# Shaping a nanobody to the helix and sheet of a UspA-like protein

On the UspA-like universal stress protein from Salinarchaeum, a helix lies beside a beta sheet, forming a surface of hydrophobic side chains bordered by charged ones. A nanobody (VHH) covers this surface with its CDR2 and CDR3 loops and part of its framework. All structures and binding effects here are computed with a model, not measured.

Target sequence: MSYLVPFDDSPLSRTALRRAGEFGRVMDERVVALVVVPPSTDYAREKGWIDPGEPYDADRIERGLRAAAREIAPDAEVRVETTEETDYRASMTTDVVRRIRQVAGDLEASVLFIGTANAGSVVTPVASVGSPVSDDPQYDVHLVRHADEDLAD

Starting nanobody: DVQLVESGGGLVQPGGSLRLSCAASGRTSSINAMGWFRQAPGKAREFVVAIWNDGDILDAVSLEGRFTISRDNAKNTVYLQINSLRPEDTAVYYCASIVRLREDDPSPEGLELYWGQGTLVTVSS

Here is the predicted structure of the unmutated complex.
Amino acid sequence: MSYLVPFDDSPLSRTALRRAGEFGRVMDERVVALVVVPPSTDYAREKGWIDPGEPYDADRIERGLRAAAREIAPDAEVRVETTEETDYRASMTTDVVRRIRQVAGDLEASVLFIGTANAGSVVTPVASVGSPVSDDPQYDVHLVRHADEDLAD
Amino acid sequence: DVQLVESGGGLVQPGGSLRLSCAASGRTSSINAMGWFRQAPGKAREFVVAIWNDGDILDAVSLEGRFTISRDNAKNTVYLQINSLRPEDTAVYYCASIVRLREDDPSPEGLELYWGQGTLVTVSS
């Protein structure tokens, strides 16, 4: 079983990762930080991963996000994924959400720790459903609504 | 050190409700989160619900929202409201706290889990 943390280096995602690392330690659970890097300069700029005018460089972005995640939760596994466009009508955010849900299912994650700013708005908490469905992932959701003060930019 | 004292357990009928309390004392400013676990006879201890200092909650999906945690910061007390009680909810309910022992050590090794002594909830007709 594992805890899954969608991580984009926002203050809420940093807080979610810290809590997952802390709770995972006391519960003896594996923690996976999931970094989704779509092939989009606009997306990377909106996330603050690159400065205005800086060219898109997926390897540099990935290295920076891996380093940020490991600084917060040194024992966490960092998993980096990209997206692919499978529906010309889908937004980049929709593709990122799809990838997160796929990874959660593949890992059979027990808890998702989600910040509410960007990643949380695209992932529906499962805890409100009340009944398991055989083809839906069955995991608890910790929805982080308040960033720790020392993790705010 | 943090000390945790549970109260409010007892005998209830199926379908009833019960409210448990857990008062924390000692180094309460070092508490990051508080929560509830339970252990049925012959079973492993299982997670029920936790609340962080800012009010954010993690609860177990398998409990179907019947368990609600709240916190009174002025009293350093967390409460567990248990509704629609079932015989399988019979267990010893334990309060737990996650405490950071050193403010200058942000690592997970700086954390310690403290337990109360438990309060028995029995659900029977």

Residues are numbered sequentially along each chain, without an antibody numbering scheme. The target's helix presents R19, E22, F23, R25, V26 and M27, while the sheet presents V111, F113 and the strand around H142. In each round, a script makes substitutions in the nanobody, and the result is compared with the running best.

## The strand edge and the helix end

What happens when I57F puts an aromatic ring in CDR2? The substitution is predicted to improve binding and becomes the running best. Both isoleucine and phenylalanine hydrogen-bond to the target's H142 through their backbone, so that contact does not explain the gain. Elsewhere, the binder's L58 now meets the target's D140, and its E109 meets the target's R25, suggesting an indirect effect on how the nanobody sits.

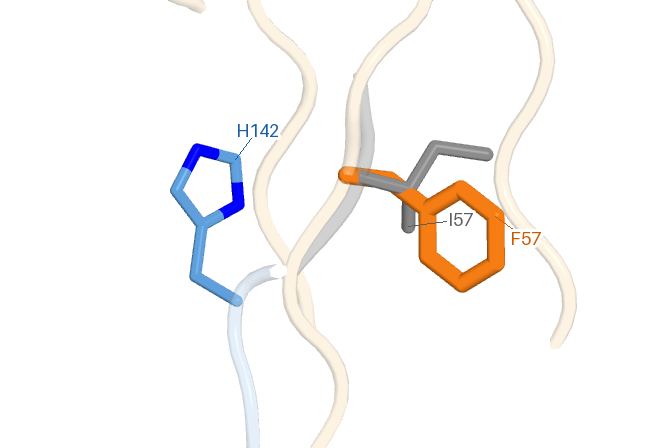
I57F beside the target's H142, with the old side chain in gray, the new one in orange and target residues in blue. Dashes in these pictures mark polar contacts in a single prediction; the text follows the consensus of the predictions, so the two can differ.

How does L113P fare in CDR3? Predicted affinity is lower, so leucine stays. Proline lies closer against the target's V26, which leucine only grazes, but the contacts gained with I57F disappear, and the binder's R100 approaches the target's like-charged R18. Proline's rigid backbone may reposition the loop at a cost that outweighs the local gain.

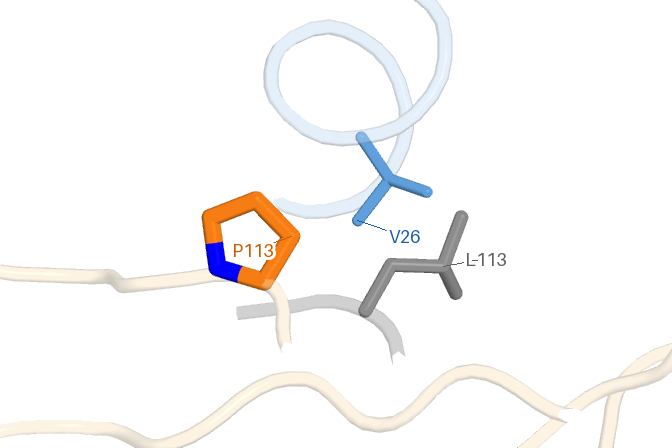
L113P next to the target's V26.

## The pocket around F23

Can tyrosine stand in for tryptophan, as in W52Y? The variant is inferior by the score and is dropped. The binder's W52 spans the target's R19, F23, F113 and H142, linking helix and sheet. Tyrosine keeps R19 and H142 but loses both phenylalanines, and the binder's F57 loses its backbone hydrogen bond. The smaller ring apparently cannot fill the same space.

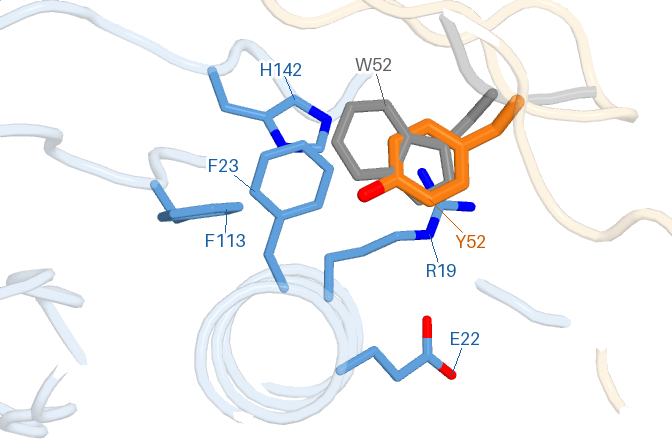
W52Y among the target's R19, E22, F23, F113 and H142.

What about phenylalanine, with W52F? This is predicted to impair binding severely, and W52 remains. The model cannot place the nanobody reliably, so there are no new contacts to interpret. Together, the two aromatic replacements suggest that this pocket needs the breadth of tryptophan's fused rings.

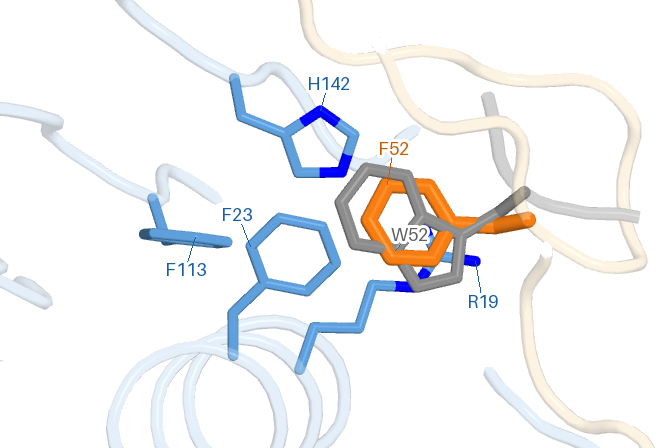
W52F with the target's R19, F23, F113 and H142.

## Along the helix and the rim

What do N32L, D59E and L113Y do together? Predicted affinity falls sharply, and none is kept. The original residues only brush the target, at E22, D140 and V26 respectively, yet the variant has no dependable binding geometry. No single substitution can be blamed, but light contact evidently does not guarantee that positions can be changed freely.

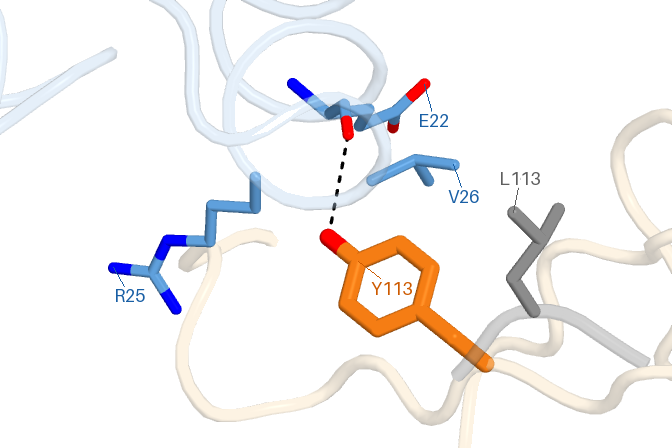
L113Y near the target's E22, R25 and V26.

How does the helix receive a positive charge from I98R? The substitution is predicted to destabilize the complex greatly and is discarded. Isoleucine rests against the target's F23 and V26, whereas with arginine the model finds no convincing arrangement. Although the target's acidic E22 is nearby, burying a bulky charged group against these hydrophobic residues is probably too costly.

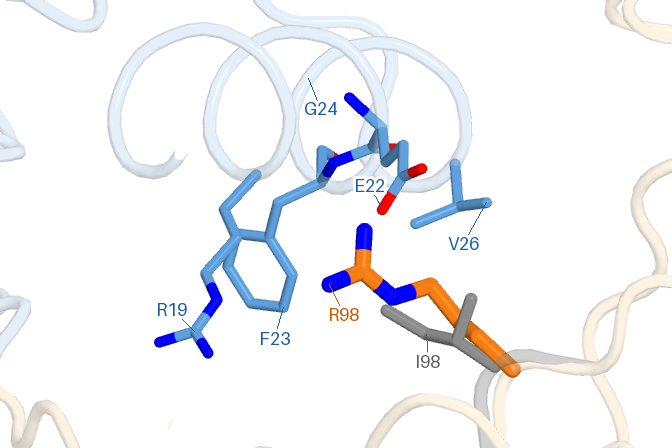
I98R laid onto the earlier design's pose, with the target's R19, E22, F23, G24 and V26.

## CDR2 beside R19

What follows when D56P introduces proline into CDR2? The design is far inferior by the score and is set aside. Aspartate forms a salt bridge with the target's R19 and hydrogen-bonds to H146 and the backbone of R145. Proline merely touches H146, the nanobody shifts, and the binder's F57 loses its bond to the target's H142. Either the lost polar contacts or the constrained backbone could be responsible.

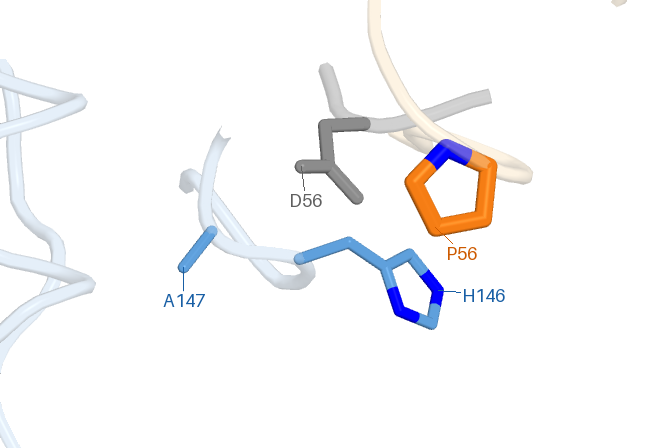
D56P with the target's H146 and A147, the old binder laid onto the new pose.

And if the same position takes serine, in D56S? Predicted affinity is higher, making this the running best. Serine replaces the aspartate's whole network with a hydrogen bond to the target's R19. The binder's D54 already pairs with that arginine, so a neutral partner may suffice while being cheaper to strip of water. An unfavorable approach between the binder's E109 and the target's D75 also disappears. In hindsight, losing the salt bridge alone seems unlikely to explain proline's result.

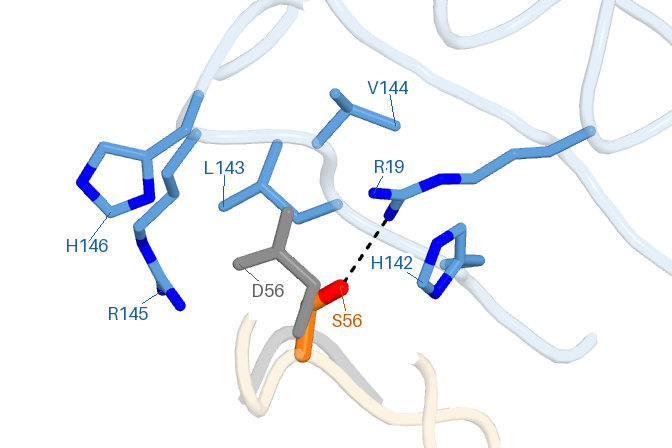
D56S with the target's R19 and the stretch from H142 to H146.

## Both sides of the interface

What is the combined effect of D59N, I98M and E109A? The set is predicted to stabilize the complex, and all three are carried forward. The binder's N59, like the aspartate before it, only skims the target's D140. Methionine keeps isoleucine's contact with the target's V26 and trades F23 for E22, while alanine largely gives up glutamate's contact with R25. Shedding negative charge near an acidic target may help, as may methionine's flexibility, but their contributions cannot be separated.

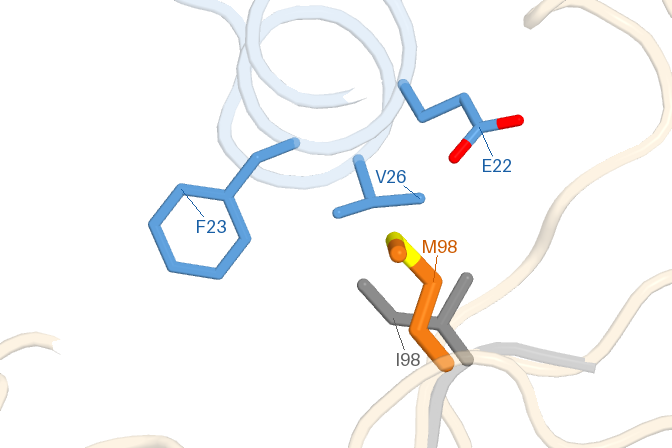
I98M against the target's E22, F23 and V26.

Does the ring at position 57 matter when F57S removes it? The score is essentially unchanged, and the running best keeps F57. Serine makes the same backbone hydrogen bond to the target's H142. This position seems to work mainly through its main chain, and the contacts leave isoleucine's poorer showing unexplained.

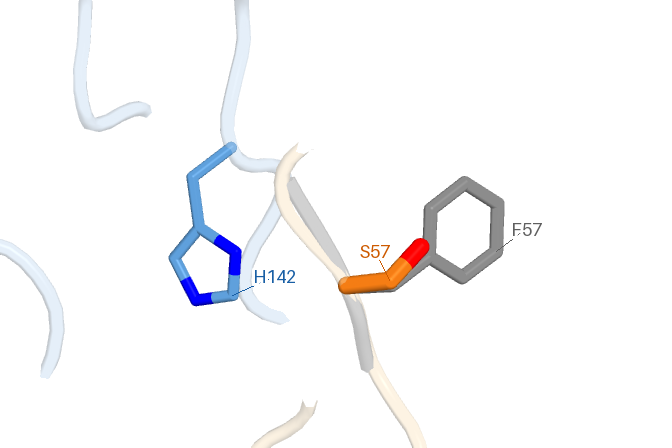
F57S beside the target's H142.

## CDR3 over E22 and V26

What does a small polar side chain do in L113S? Predicted affinity is much lower, so the substitution is rejected. In the running best, the binder's L113 now sits firmly against the target's V26, which serine hardly reaches. The binder's W52 also loses contact with the target's F113. Leucine probably provides hydrophobic cover that helps seat the wider interface.

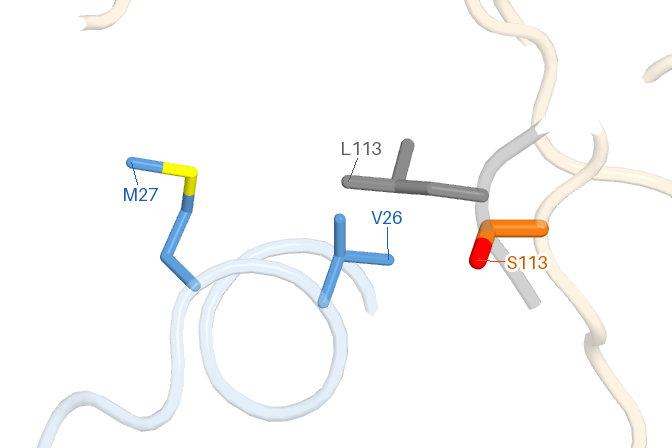
L113S near the target's V26 and M27.

How does a larger hydrophobic residue compare, with L113F? It is predicted to impair binding, though less than serine, and leucine is retained. Phenylalanine keeps the contact with the target's V26, and hydrogen bonds even appear from the binder's N32 to the target's E22 and from its D54 to the target's backbone at R145 and H146. These contacts do not account for the decline; leucine's shape may simply fit better.

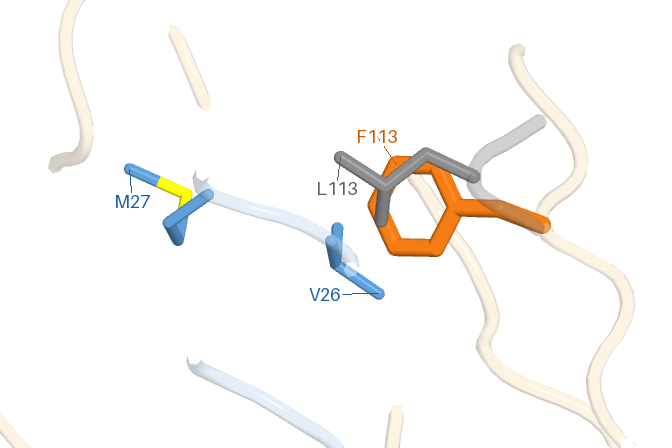
L113F near the target's V26 and M27.

Where do D54E, M98N and L111Y take the design? Together they are predicted to destabilize the complex substantially, and none is adopted. Glutamate preserves the salt bridge to the target's R19. Asparagine hydrogen-bonds to E22 but abandons methionine's contact with V26, and tyrosine keeps leucine's contact with E22 while adding a hydrogen bond to R18. However, the nanobody moves, breaking the salt bridge from its R100 to the target's E22 and separating its W52 from the target's F113. The new polar contacts apparently fail to compensate, though no one substitution can be singled out.

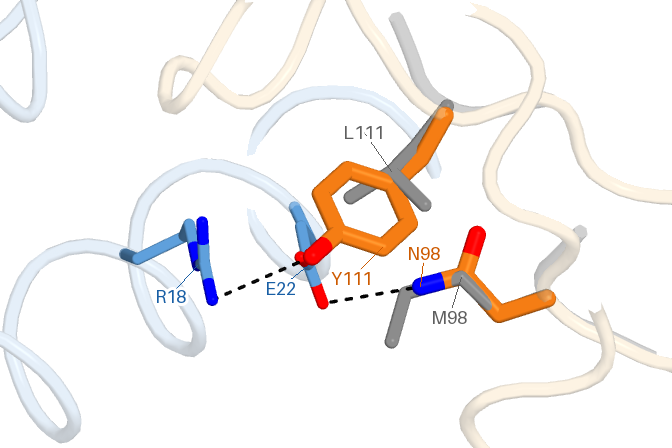
L111Y and M98N with the target's R18 and E22, the old binder laid onto the new pose.

Does exchanging an acid for a hydrophobic residue in E112M make a difference? Predicted affinity stays about level, so E112 remains. Both side chains have only a glancing contact with the target's V26, which probably leaves their chemistry little to act on.

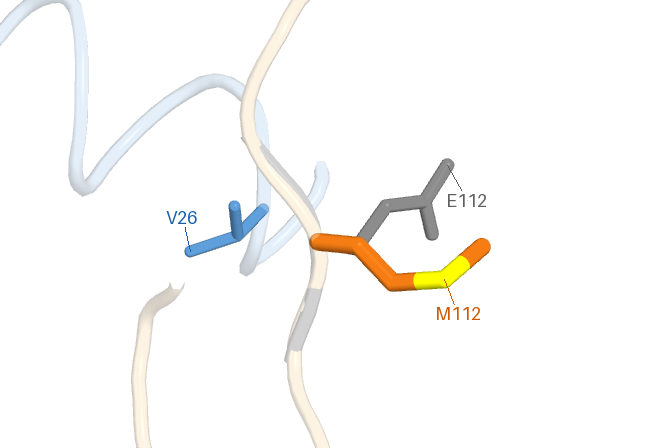
E112M near the target's V26.

## CDR2 between helix and sheet

How does the interface respond to N32F, S56T and L58Y? The variant is greatly inferior by the score and is not carried forward. Phenylalanine presses closer to the target's E22 than asparagine does, but threonine loses serine's bond to R19. Leucine lies across the target's V111, D140, V141 and H142, whereas tyrosine keeps H142 and turns toward R19 and F23. The nanobody shifts, losing its D54 salt bridge and F57 backbone bond. Added bulk may pry CDR2 from the sheet, although the three effects are entangled.

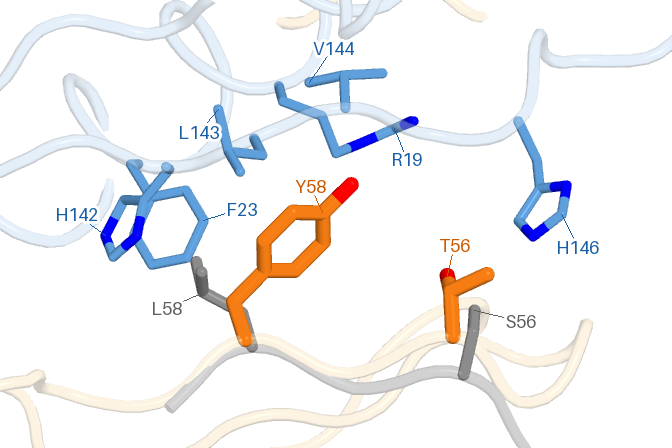
L58Y and S56T with the target's R19, F23, H142, L143, V144 and H146, the old binder laid onto the new pose.

What happens when D54H alone replaces the acid facing the target's R19? Binding is predicted to be heavily impaired, and aspartate stays. Histidine gives up the salt bridge and touches the target's D148 instead. As the nanobody moves, its W52 loses the target's F113 and H142, and its F37 loses M27. The salt bridge probably helps hold the whole nanobody in position.

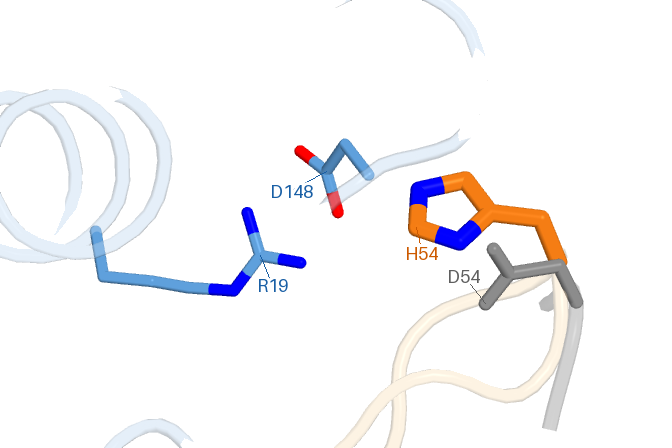
D54H with the target's R19 and D148, the old binder laid onto the new pose.

## What the target wants

The best design overall carries D56S, I57F, D59N, I98M and E109A. Its predicted affinity is far higher than that of the starting nanobody, and the model is confident about its interface.

Final nanobody: DVQLVESGGGLVQPGGSLRLSCAASGRTSSINAMGWFRQAPGKAREFVVAIWNDGSFLNAVSLEGRFTISRDNAKNTVYLQINSLRPEDTAVYYCASMVRLREDDPSPAGLELYWGQGTLVTVSS

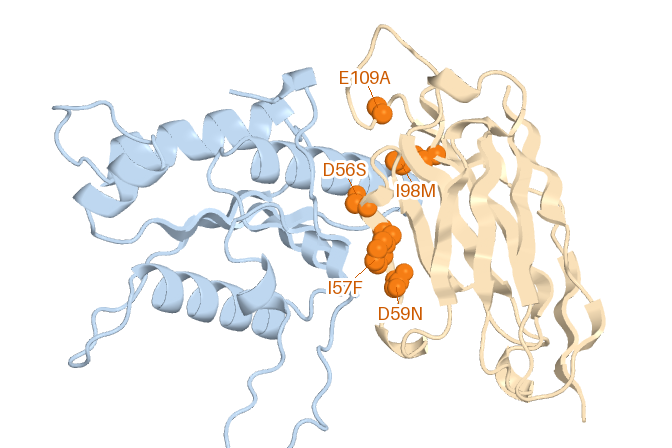
The final complex, with the target in pale blue, the binder in pale orange and side chains that differ from the start as orange spheres.

The predictions favor a hydrophobic center built around tryptophan at binder position 52, bridging the target's F23 and F113. Leucine at binder position 113 and a nonpolar residue such as methionine at 98 cover the target's V26. The binder's L58 lies on the sheet, and its framework residues F37 and F47, never varied here, meet the target's M27 and F23.

Around that center, the favored design pairs the binder's D54 and a small, neutral S56 with the target's R19, and the binder's R100 with the target's E22. Binder positions 57 and 61 hydrogen-bond through their backbones to the target's H142 and D140. There is some latitude in the side chains at binder positions 57 and 112.

The predictions argue against a smaller ring at binder position 52, histidine at 54, proline at 56, arginine at 98, and proline, serine or phenylalanine in place of L113. They also caution against chasing extra hydrogen bonds, particularly when these come with a shift that pulls the tryptophan away from the sheet.